Tuning an antibody Fv against a DUF596 protein

The surface that this antibody covered on the DUF596 domain-containing protein from Enterobacterales had two main patches, each built from helix and loop. One mixed small and polar side chains with a tyrosine, and the other set acidic residues beside hydrophobic ones. All structures and binding changes described here were computed, not measured.

Target: MISELSEKEYKELADAAEGQTLDAILCYAVPDPCPPGFTFSERRELFFWVLKRLLNDGRIRLAKHGKFLEGSVEEQVELFRRAFPLTEPEMEDGIWFFDEACPGGAVWVLKDGSLEWT

Starting antibody: VH: EVQLVQSGAEVKKPGSSVKVSCKASGGRSRLLYASWVRQAPGQGLEWMGGIDPEDGTTNYAQKFQGRVTITADESTSTAYMELSSLRSEDTAVYYCARALSPKNLFFYSWGQGTLVTVSS VL: NFMLTQPHSVSESPGKTVTISCTRSSGDYNLYELYWYQQRPGSAPTTVIYRAINRPSGVPDRFSGSIDSSSNSASLTISGLKTEDEADYYCQSDDKSRPQSVFGGGTKLTVL

Structure prediction before any mutation:
């Protein structure tokens, strides 16, 4: 079962998704090349792994209604795991990230330390 | 799924104004970020502007700044586009389109289009 | 302030494969911030590719998107061409610094 990306894959994903809403992370959470039989469940696990990495690396913070989420990185990722749809149709092609059920949105921490709110 | 339904075709004289409506219904029927895109006969797609109905913030393409007014009524899930000082080159089909946010102007849903003909 | 350049037209036979390019004129931008729309004659546009490589629900898997960083371009590929694929195709991107959307000029696909 695929649950992580290579360091190269992660860096490319992080650069591609910078400045974008969280749905972009899910769109890019796939191995290169994509193996046959790659499942939505595996894509969900890659999303959580990437989110954890971005938070730990200080590339991103999470906020909802203008307030940063509290708690450790692990606690914040767990909020997403509990709320995240189990099936692909429930994501509505990424619209779920804009639904009230989503625990938070991306705030990117740019190289100069400024914040880019999404 | 979400459907965007626009008001009917209009015939206008030069110098007048037109107001086109776009109502979201079905599915998750909220407007999110409502945009307007036009297409002159035989021509390509041209973004005009949009509105965030949550706070009323508008953004307009420079070409239309000063002539276009985009509004929204969240209680009815309806957006409006008004174009003033019409000229014959404003003859086009006007589409409403729904984007996810002002930071992601990607059009997931499109209305059926409204033909506006400007002729004397 | 950028332009998206597409070929004016392409044609190919049923069952074959066609690729439509979309090249950004300049600037430092993320090629993944690019959509593809299909517009059949007399119809509203519909989205066939979002975020450069993803298909919306209901779009056949014979539609695919890709990017090429070295040429600053994105591509729409349609395999197994069908007569119903005859349409105009537009790429589109936005300006991250402010809400502003830019469309390519469109490509007329003829299926002969």
């Amino acid at each position: 079962m695929i649950s992580e990306l290579s360091e190269k894959e992660y860096k490319e994903l992080a650069d591609a998704a910078e400045g974008q809403t969280l749905d972009a992370i899910l769109c890019y959470a796939v191995p290169d090349p994509c193996p046959p039989g790659f499942t939505f469940s595996e894509r969900r696990e890659l999303f959580f792994w990437v989110l954890k990495r971005l938070l730990n690396d200080g590339r991103i913070r999470l906020a909802k209604h203008g307030k940063f989420l509290e708690g450790s990185v692990e606690e914040q990722v767990e909020l997403f795991r509990r709320a995240f749809p189990l099936t692909e149709p429930e994501m509505e092609d990424g619209i779920w990230f804009f639904d009230e059920a989503c625990p938070g949105g991306a705030v990117w921490v740019l190289k100069d330390g400024s914040l880019e709110w999404t | 799924e979400v459907q965007l339904v626009q008001s009917g075709a209009e015939v206008k004289k030069p110098g007048s104004s037109v107001k086109v409506s776009c109502k979201a219904s079905g599915g998750r029927s909220r407007l999110l970020y409502a945009s307007w895109v036009r297409q002159a006969p035989g021509q390509g797609l041209e973004w005009m502007g949009g509105i965030d109905p949550e706070d009323g913030t508008t953004n307009y393409a420079q070409k239309f700044q000063g002539r276009v007014t985009i509004t929204a009524d969240e209680s009815t899930s309806t957006a409006y586009m008004e174009l003033s000082s019409l000229r014959s080159e404003d003859t086009a089909v006007y589409y409403c389109a729904r984007a996810l946010s002002p930071k992601n102007l990607f059009f997931y849903s499109w209305g059926q289009g409204t033909l506006v003909t400007v002729s004397s | 302030n950028f332009m998206l350049t597409q070929p004016h037209s392409v044609s190919e036979s049923p069952g074959k494969t066609v690729t439509i390019s979309c090249t950004r004129s300049s600037g430092d931008y993320n090629l993944y911030e690019l959509y593809w729309y299909q517009q059949r004659p007399g119809s509203a546009p519909t989205t066939v590719i979002y975020r450069a490589i993803n298909r919306p629900s209901g779009v056949p898997d014979r539609f695919s998107g890709s990017i090429d960083s070295s040429s600053n371009s994105a591509s729409l590929t349609i395999s197994g061409l069908k007569t119903e694929d005859e349409a105009d195709y537009y790429c589109q991107s936005d300006d991250k610094s402010r809400p502003q959307s830019v469309f390519g000029g469109g490509t007329k696909l003829t299926v002969l």

Numbering runs sequentially along each chain, and residues marked heavy or light belong to the antibody. At the start, the light chain covered the patch from target A16 to Y28, while heavy R28, L100 and Y108, with light S57, met the patch from target E92 to D99. Each mutant was compared with the baseline, the best design up to that point.

The first mutant combined N to M at light position 30 with R to Y at light position 51, and was predicted to associate about as readily as the baseline. Light R51 had hydrogen-bonded to target Q20 and T21, formed a salt bridge with D23, and lain against A24, C27 and Y28. Tyrosine kept that packing and hydrogen-bonded to D23, while methionine stayed against target A16 but lost the bond to its backbone. New heavy-chain contacts may have offset the losses. Neither mutation was kept.

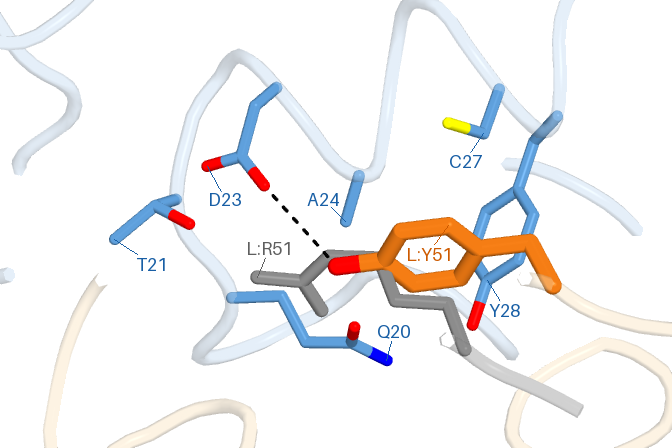
Light R51Y with target Q20, T21, D23, A24, C27 and Y28, showing the old side chain in gray, the new in orange and the target residues in blue. These views use one predicted model apiece and draw its polar contacts as dashes; some don't hold up in repeat predictions, and the text doesn't count them.

The sequence containing I to V at light position 53 bound with essentially unchanged tightness in the prediction. Isoleucine had only grazed target C27 and Y28, so the shorter valine probably gave up little by losing touch. The baseline stood.

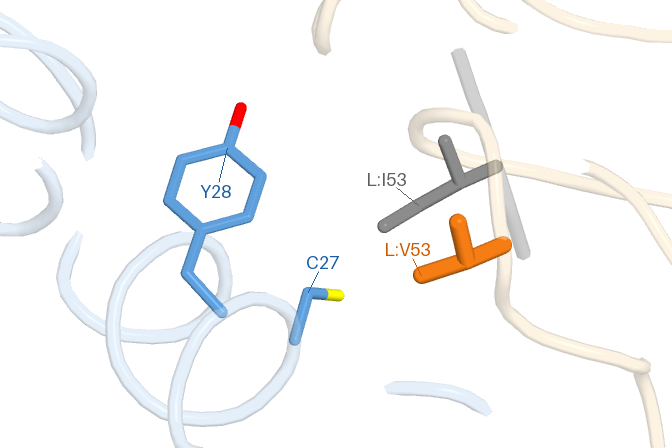
Light I53V with target C27 and Y28.

E to Y at light position 33, together with S to G at light position 57, seemed inconsequential for predicted binding. Tyrosine rested against target Q20 as glutamate had. Glycine lost serine's side-chain hydrogen bond to target D93 but preserved the backbone one, which needs no side chain. The pair was set aside.

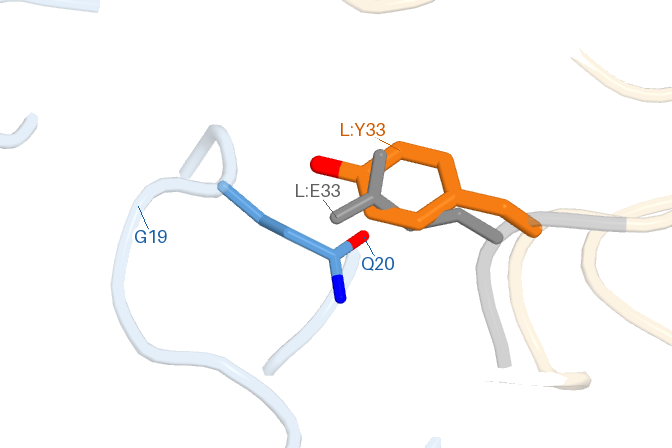
Light E33Y with target G19 and Q20.

The mutant with R to N at light position 51 was predicted to associate far less readily than the baseline and was dropped. It could not be placed reliably on the target, so its contacts were unknown. Since uncharged tyrosine had been tolerated in the earlier pair, size may have mattered more than charge: asparagine was probably too short to reach target D23 while covering A24, C27 and Y28.

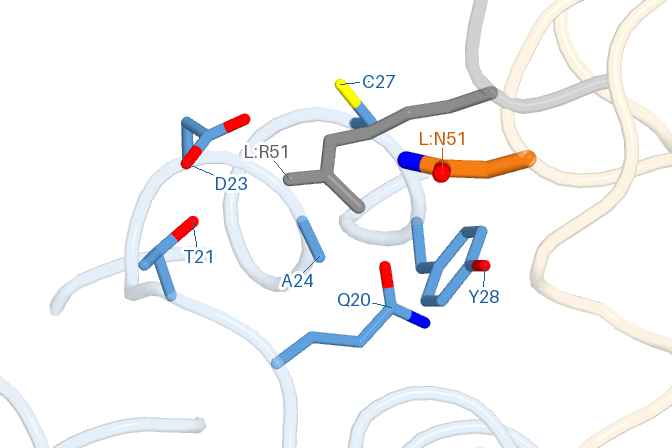
Light R51N with target Q20, T21, D23, A24, C27 and Y28.

With R to I at heavy position 28, the computed tightness of binding was about the same. Arginine's salt bridges to target E92 and D99 gave way to packing against E92, I95, W96 and D99, and heavy R30 gained a hydrogen bond to the backbone of target F98. These contacts apparently compensated for the lost charge pairing, and the baseline was retained.

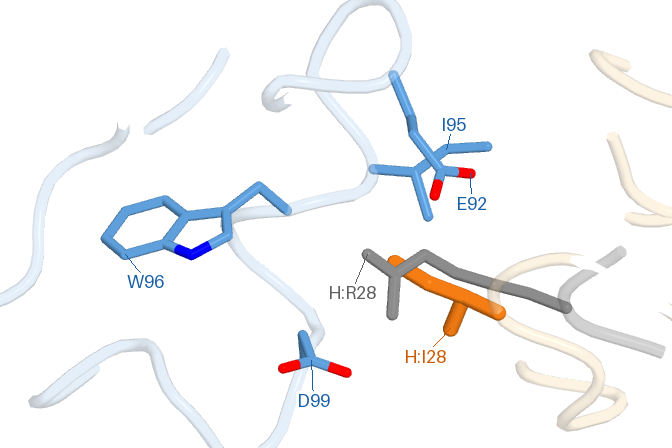
Heavy R28I with target E92, I95, W96 and D99.

Placed in the baseline, L to Y at heavy position 100 appeared favorable to predicted binding. Leucine had lain against target F98. Tyrosine kept that contact, reached D23 and hydrogen-bonded to the backbone of D93, suggesting that a ring with a polar tip suited this partly hydrophobic site. Elsewhere, light R51 gained a backbone hydrogen bond to target Y28, and light K96 a salt bridge to target E116. This mutant became the baseline.

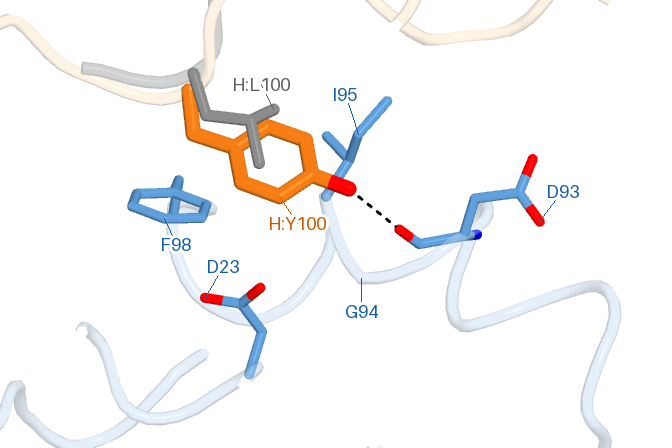
Heavy L100Y with target D23, D93, G94, I95 and F98.

A mutant carrying Y to S at light position 32 and R to K at light position 51 was expected to associate far less readily, and was discarded. No dependable model of the complex emerged. Serine removed the ring that had covered target A16 and Y28, while lysine kept arginine's charge without its flat, branched hydrogen-bonding group. Either loss, or both, could have been responsible.

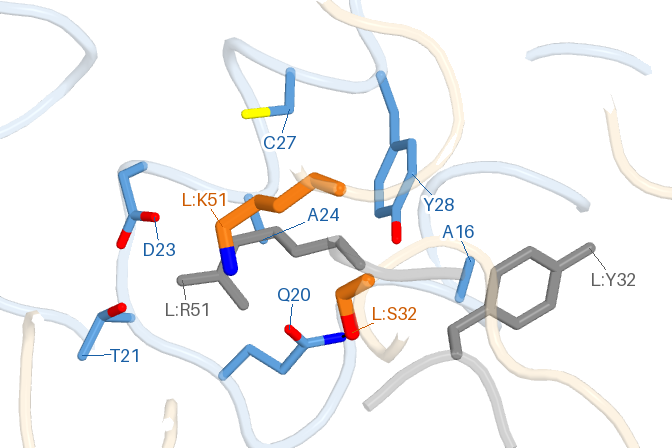
Light R51K and Y32S with target A16, Q20, T21, D23, A24, C27 and Y28.

The sequence containing I to K at light position 53 and P to K at light position 56 was predicted to bind far more tightly. Light 53 lost its contact with target Y28, and light K56 only brushed target D93. Around them, heavy Y100 traded target D23 for I95, light Y50 met target D93, and light E33 hydrogen-bonded to target Q20, while the recent gains at light R51 and K96 disappeared. Added positive charge may have suited the acidic surface, but the lysines' own contacts hardly explained so large a gain, and neither could be credited alone. Both were carried forward.

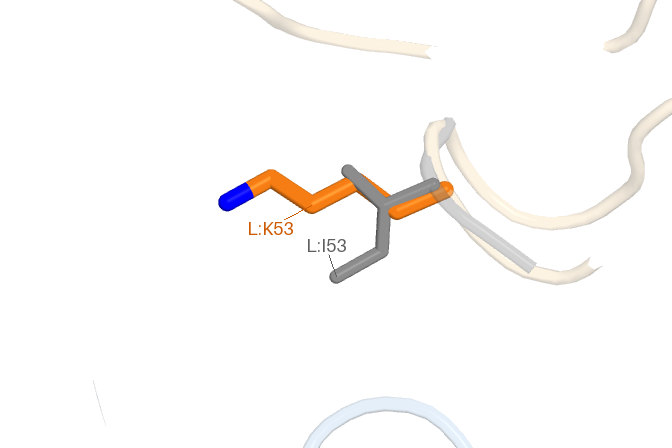
Light I53K, with the old antibody laid onto the new pose and no target residue close enough to draw.

R to N at heavy position 28 seemed to matter little for computed binding and was not adopted. Asparagine gave up the salt bridges to target E92 and D99 and merely skimmed that patch, while heavy Y100 lost contact with target G94. The charge pairing again looked dispensable.

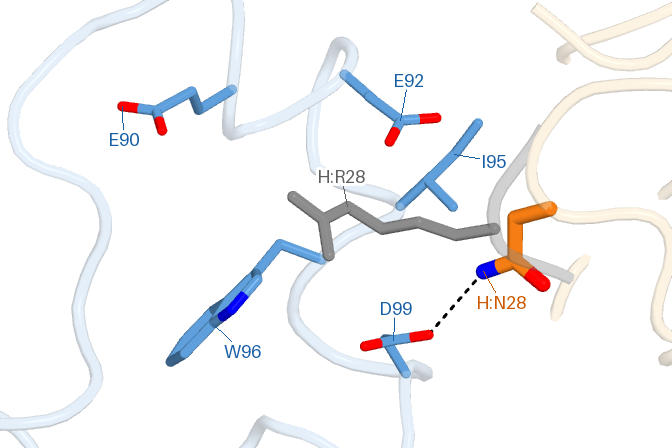
Heavy R28N with target E90, E92, I95, W96 and D99.

The mutant with D to Y at heavy position 55 was modelled as associating about as readily as the baseline, which stayed in place. Neither side chain engaged the target consistently, so the ring presumably had nothing to rest on.

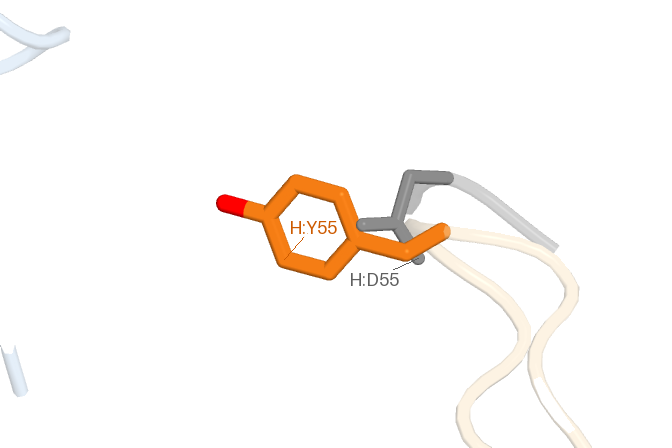
Heavy D55Y, with no target residue near enough to draw.

The sequence containing L to I at light position 34 had much the same predicted tightness and was not kept. Neither isomer made lasting contact with the target. Heavy Y100 regained its contact with target D23, without evident benefit.

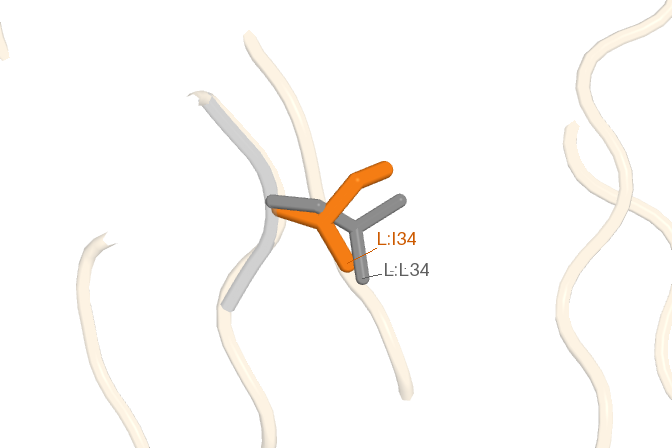
Light L34I, with no target residue within drawing range.

Combining R to N at heavy position 28 with L to P at heavy position 105 appeared neutral for predicted binding. Asparagine again lost the salt bridges, only grazing target D99, and heavy 105 had no stable target contact in either form. Light E33 switched its hydrogen bond from target Q20 to Y28, perhaps an even exchange. The baseline was unchanged.

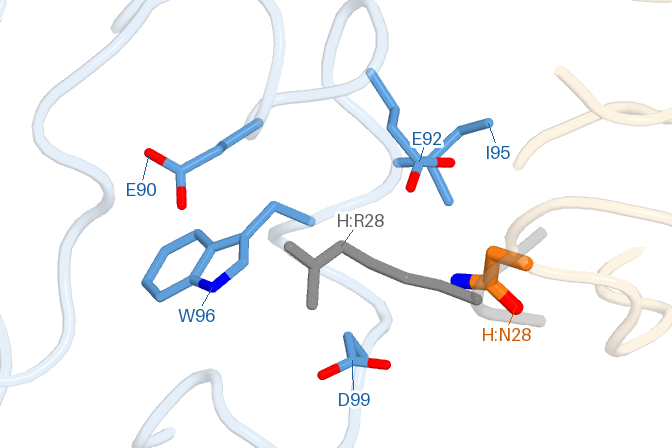
Heavy R28N with target E90, E92, I95, W96 and D99.

The mutant with F to G at heavy position 106 was predicted to associate more readily, and became the baseline. Neither residue held a target contact, so the effect was probably indirect, with the small, flexible glycine letting CDR-H3 settle differently. The backbone of heavy K103 gained a hydrogen bond to target Q20. Light N30 and E33 both hydrogen-bonded to target Y28, as light E33 gave up its bond to target Q20 and light R51 its packing against target Y28.

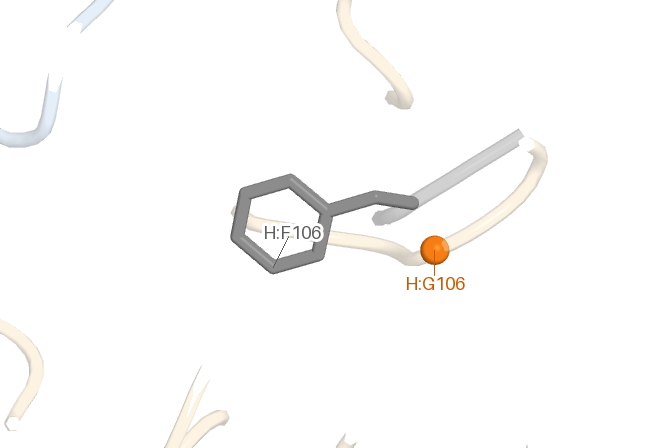
Heavy F106G, with no target residue close enough to show.

The sequence containing A to G at heavy position 99 and N to F at light position 54 was computed to bind far more loosely and was dropped. Phenylalanine touched target C27 and R43 but could not replace asparagine's hydrogen bond to R43. Heavy 99 had no lasting target contact, though another glycine might have loosened CDR-H3. The bonds from heavy K103 to target Q20 and from light N30 to target Y28 also vanished. The two mutations' effects could not be separated.

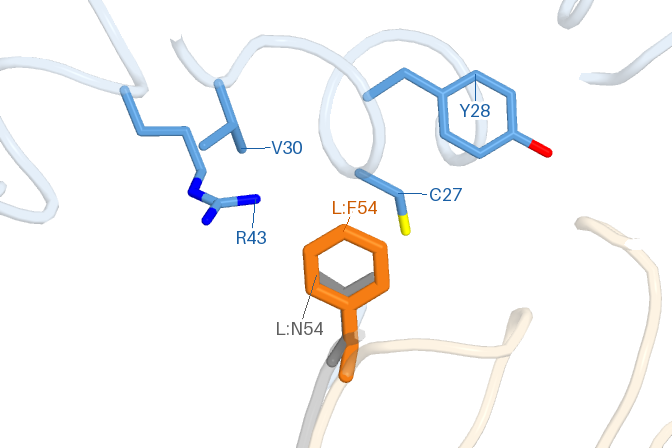
Light N54F with target C27, Y28, V30 and R43.

In this baseline, R to F at heavy position 28 seemed strongly unfavorable to predicted binding and was rejected. Phenylalanine kept contact with target I95 but lost D99 and the salt bridge to E92. Heavy R30 and Y100 also lost hydrogen bonds to the target backbone at F98 and E92, respectively. Because isoleucine and asparagine had been tolerated, lost charge alone was an unlikely explanation. The bulky ring may have disturbed its neighbors, or this later baseline may have depended more on arginine.

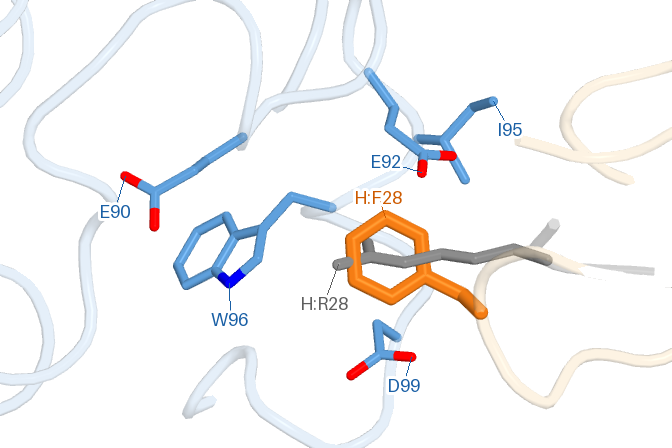
Heavy R28F with target E90, E92, I95, W96 and D99.

The best design overall carried L to Y at heavy position 100, F to G at heavy position 106, I to K at light position 53 and P to K at light position 56. It was predicted to bind far better than the starting antibody, with a confidently modelled interface.

Final antibody: VH: EVQLVQSGAEVKKPGSSVKVSCKASGGRSRLLYASWVRQAPGQGLEWMGGIDPEDGTTNYAQKFQGRVTITADESTSTAYMELSSLRSEDTAVYYCARAYSPKNLGFYSWGQGTLVTVSS VL: NFMLTQPHSVSESPGKTVTISCTRSSGDYNLYELYWYQQRPGSAPTTVIYRAKNRKSGVPDRFSGSIDSSSNSASLTISGLKTEDEADYYCQSDDKSRPQSVFGGGTKLTVL

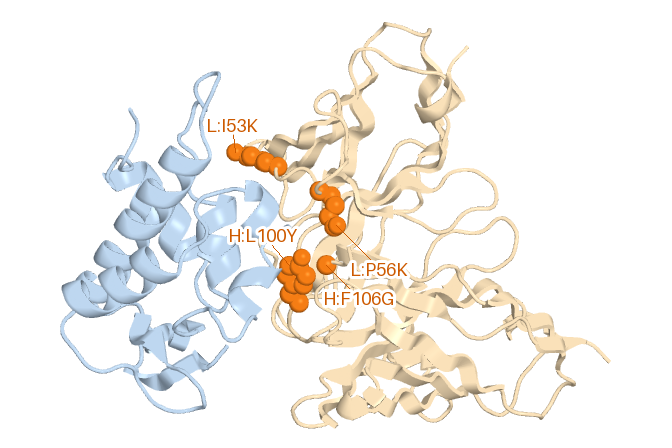
The whole final complex, with the target in pale blue, the antibody in pale orange and the side chains that differ from the start as orange spheres.

On the acidic and hydrophobic patch, the predictions favored tyrosine at heavy 100, covering target I95 and F98 while hydrogen-bonding to the backbone of E92 and D93. They also favored glycine at heavy 106 and the lysine pair at light 53 and 56, with light K56 ultimately forming a salt bridge to target D93. On the other patch, they favored a large hydrogen-bonding side chain such as arginine at light 51, spanning target D23 to C27, with polar neighbors around target Y28. They argued against asparagine at light 51 and phenylalanine at heavy 28, and against two combinations: light S32 with light K51, and heavy G99 with light F54.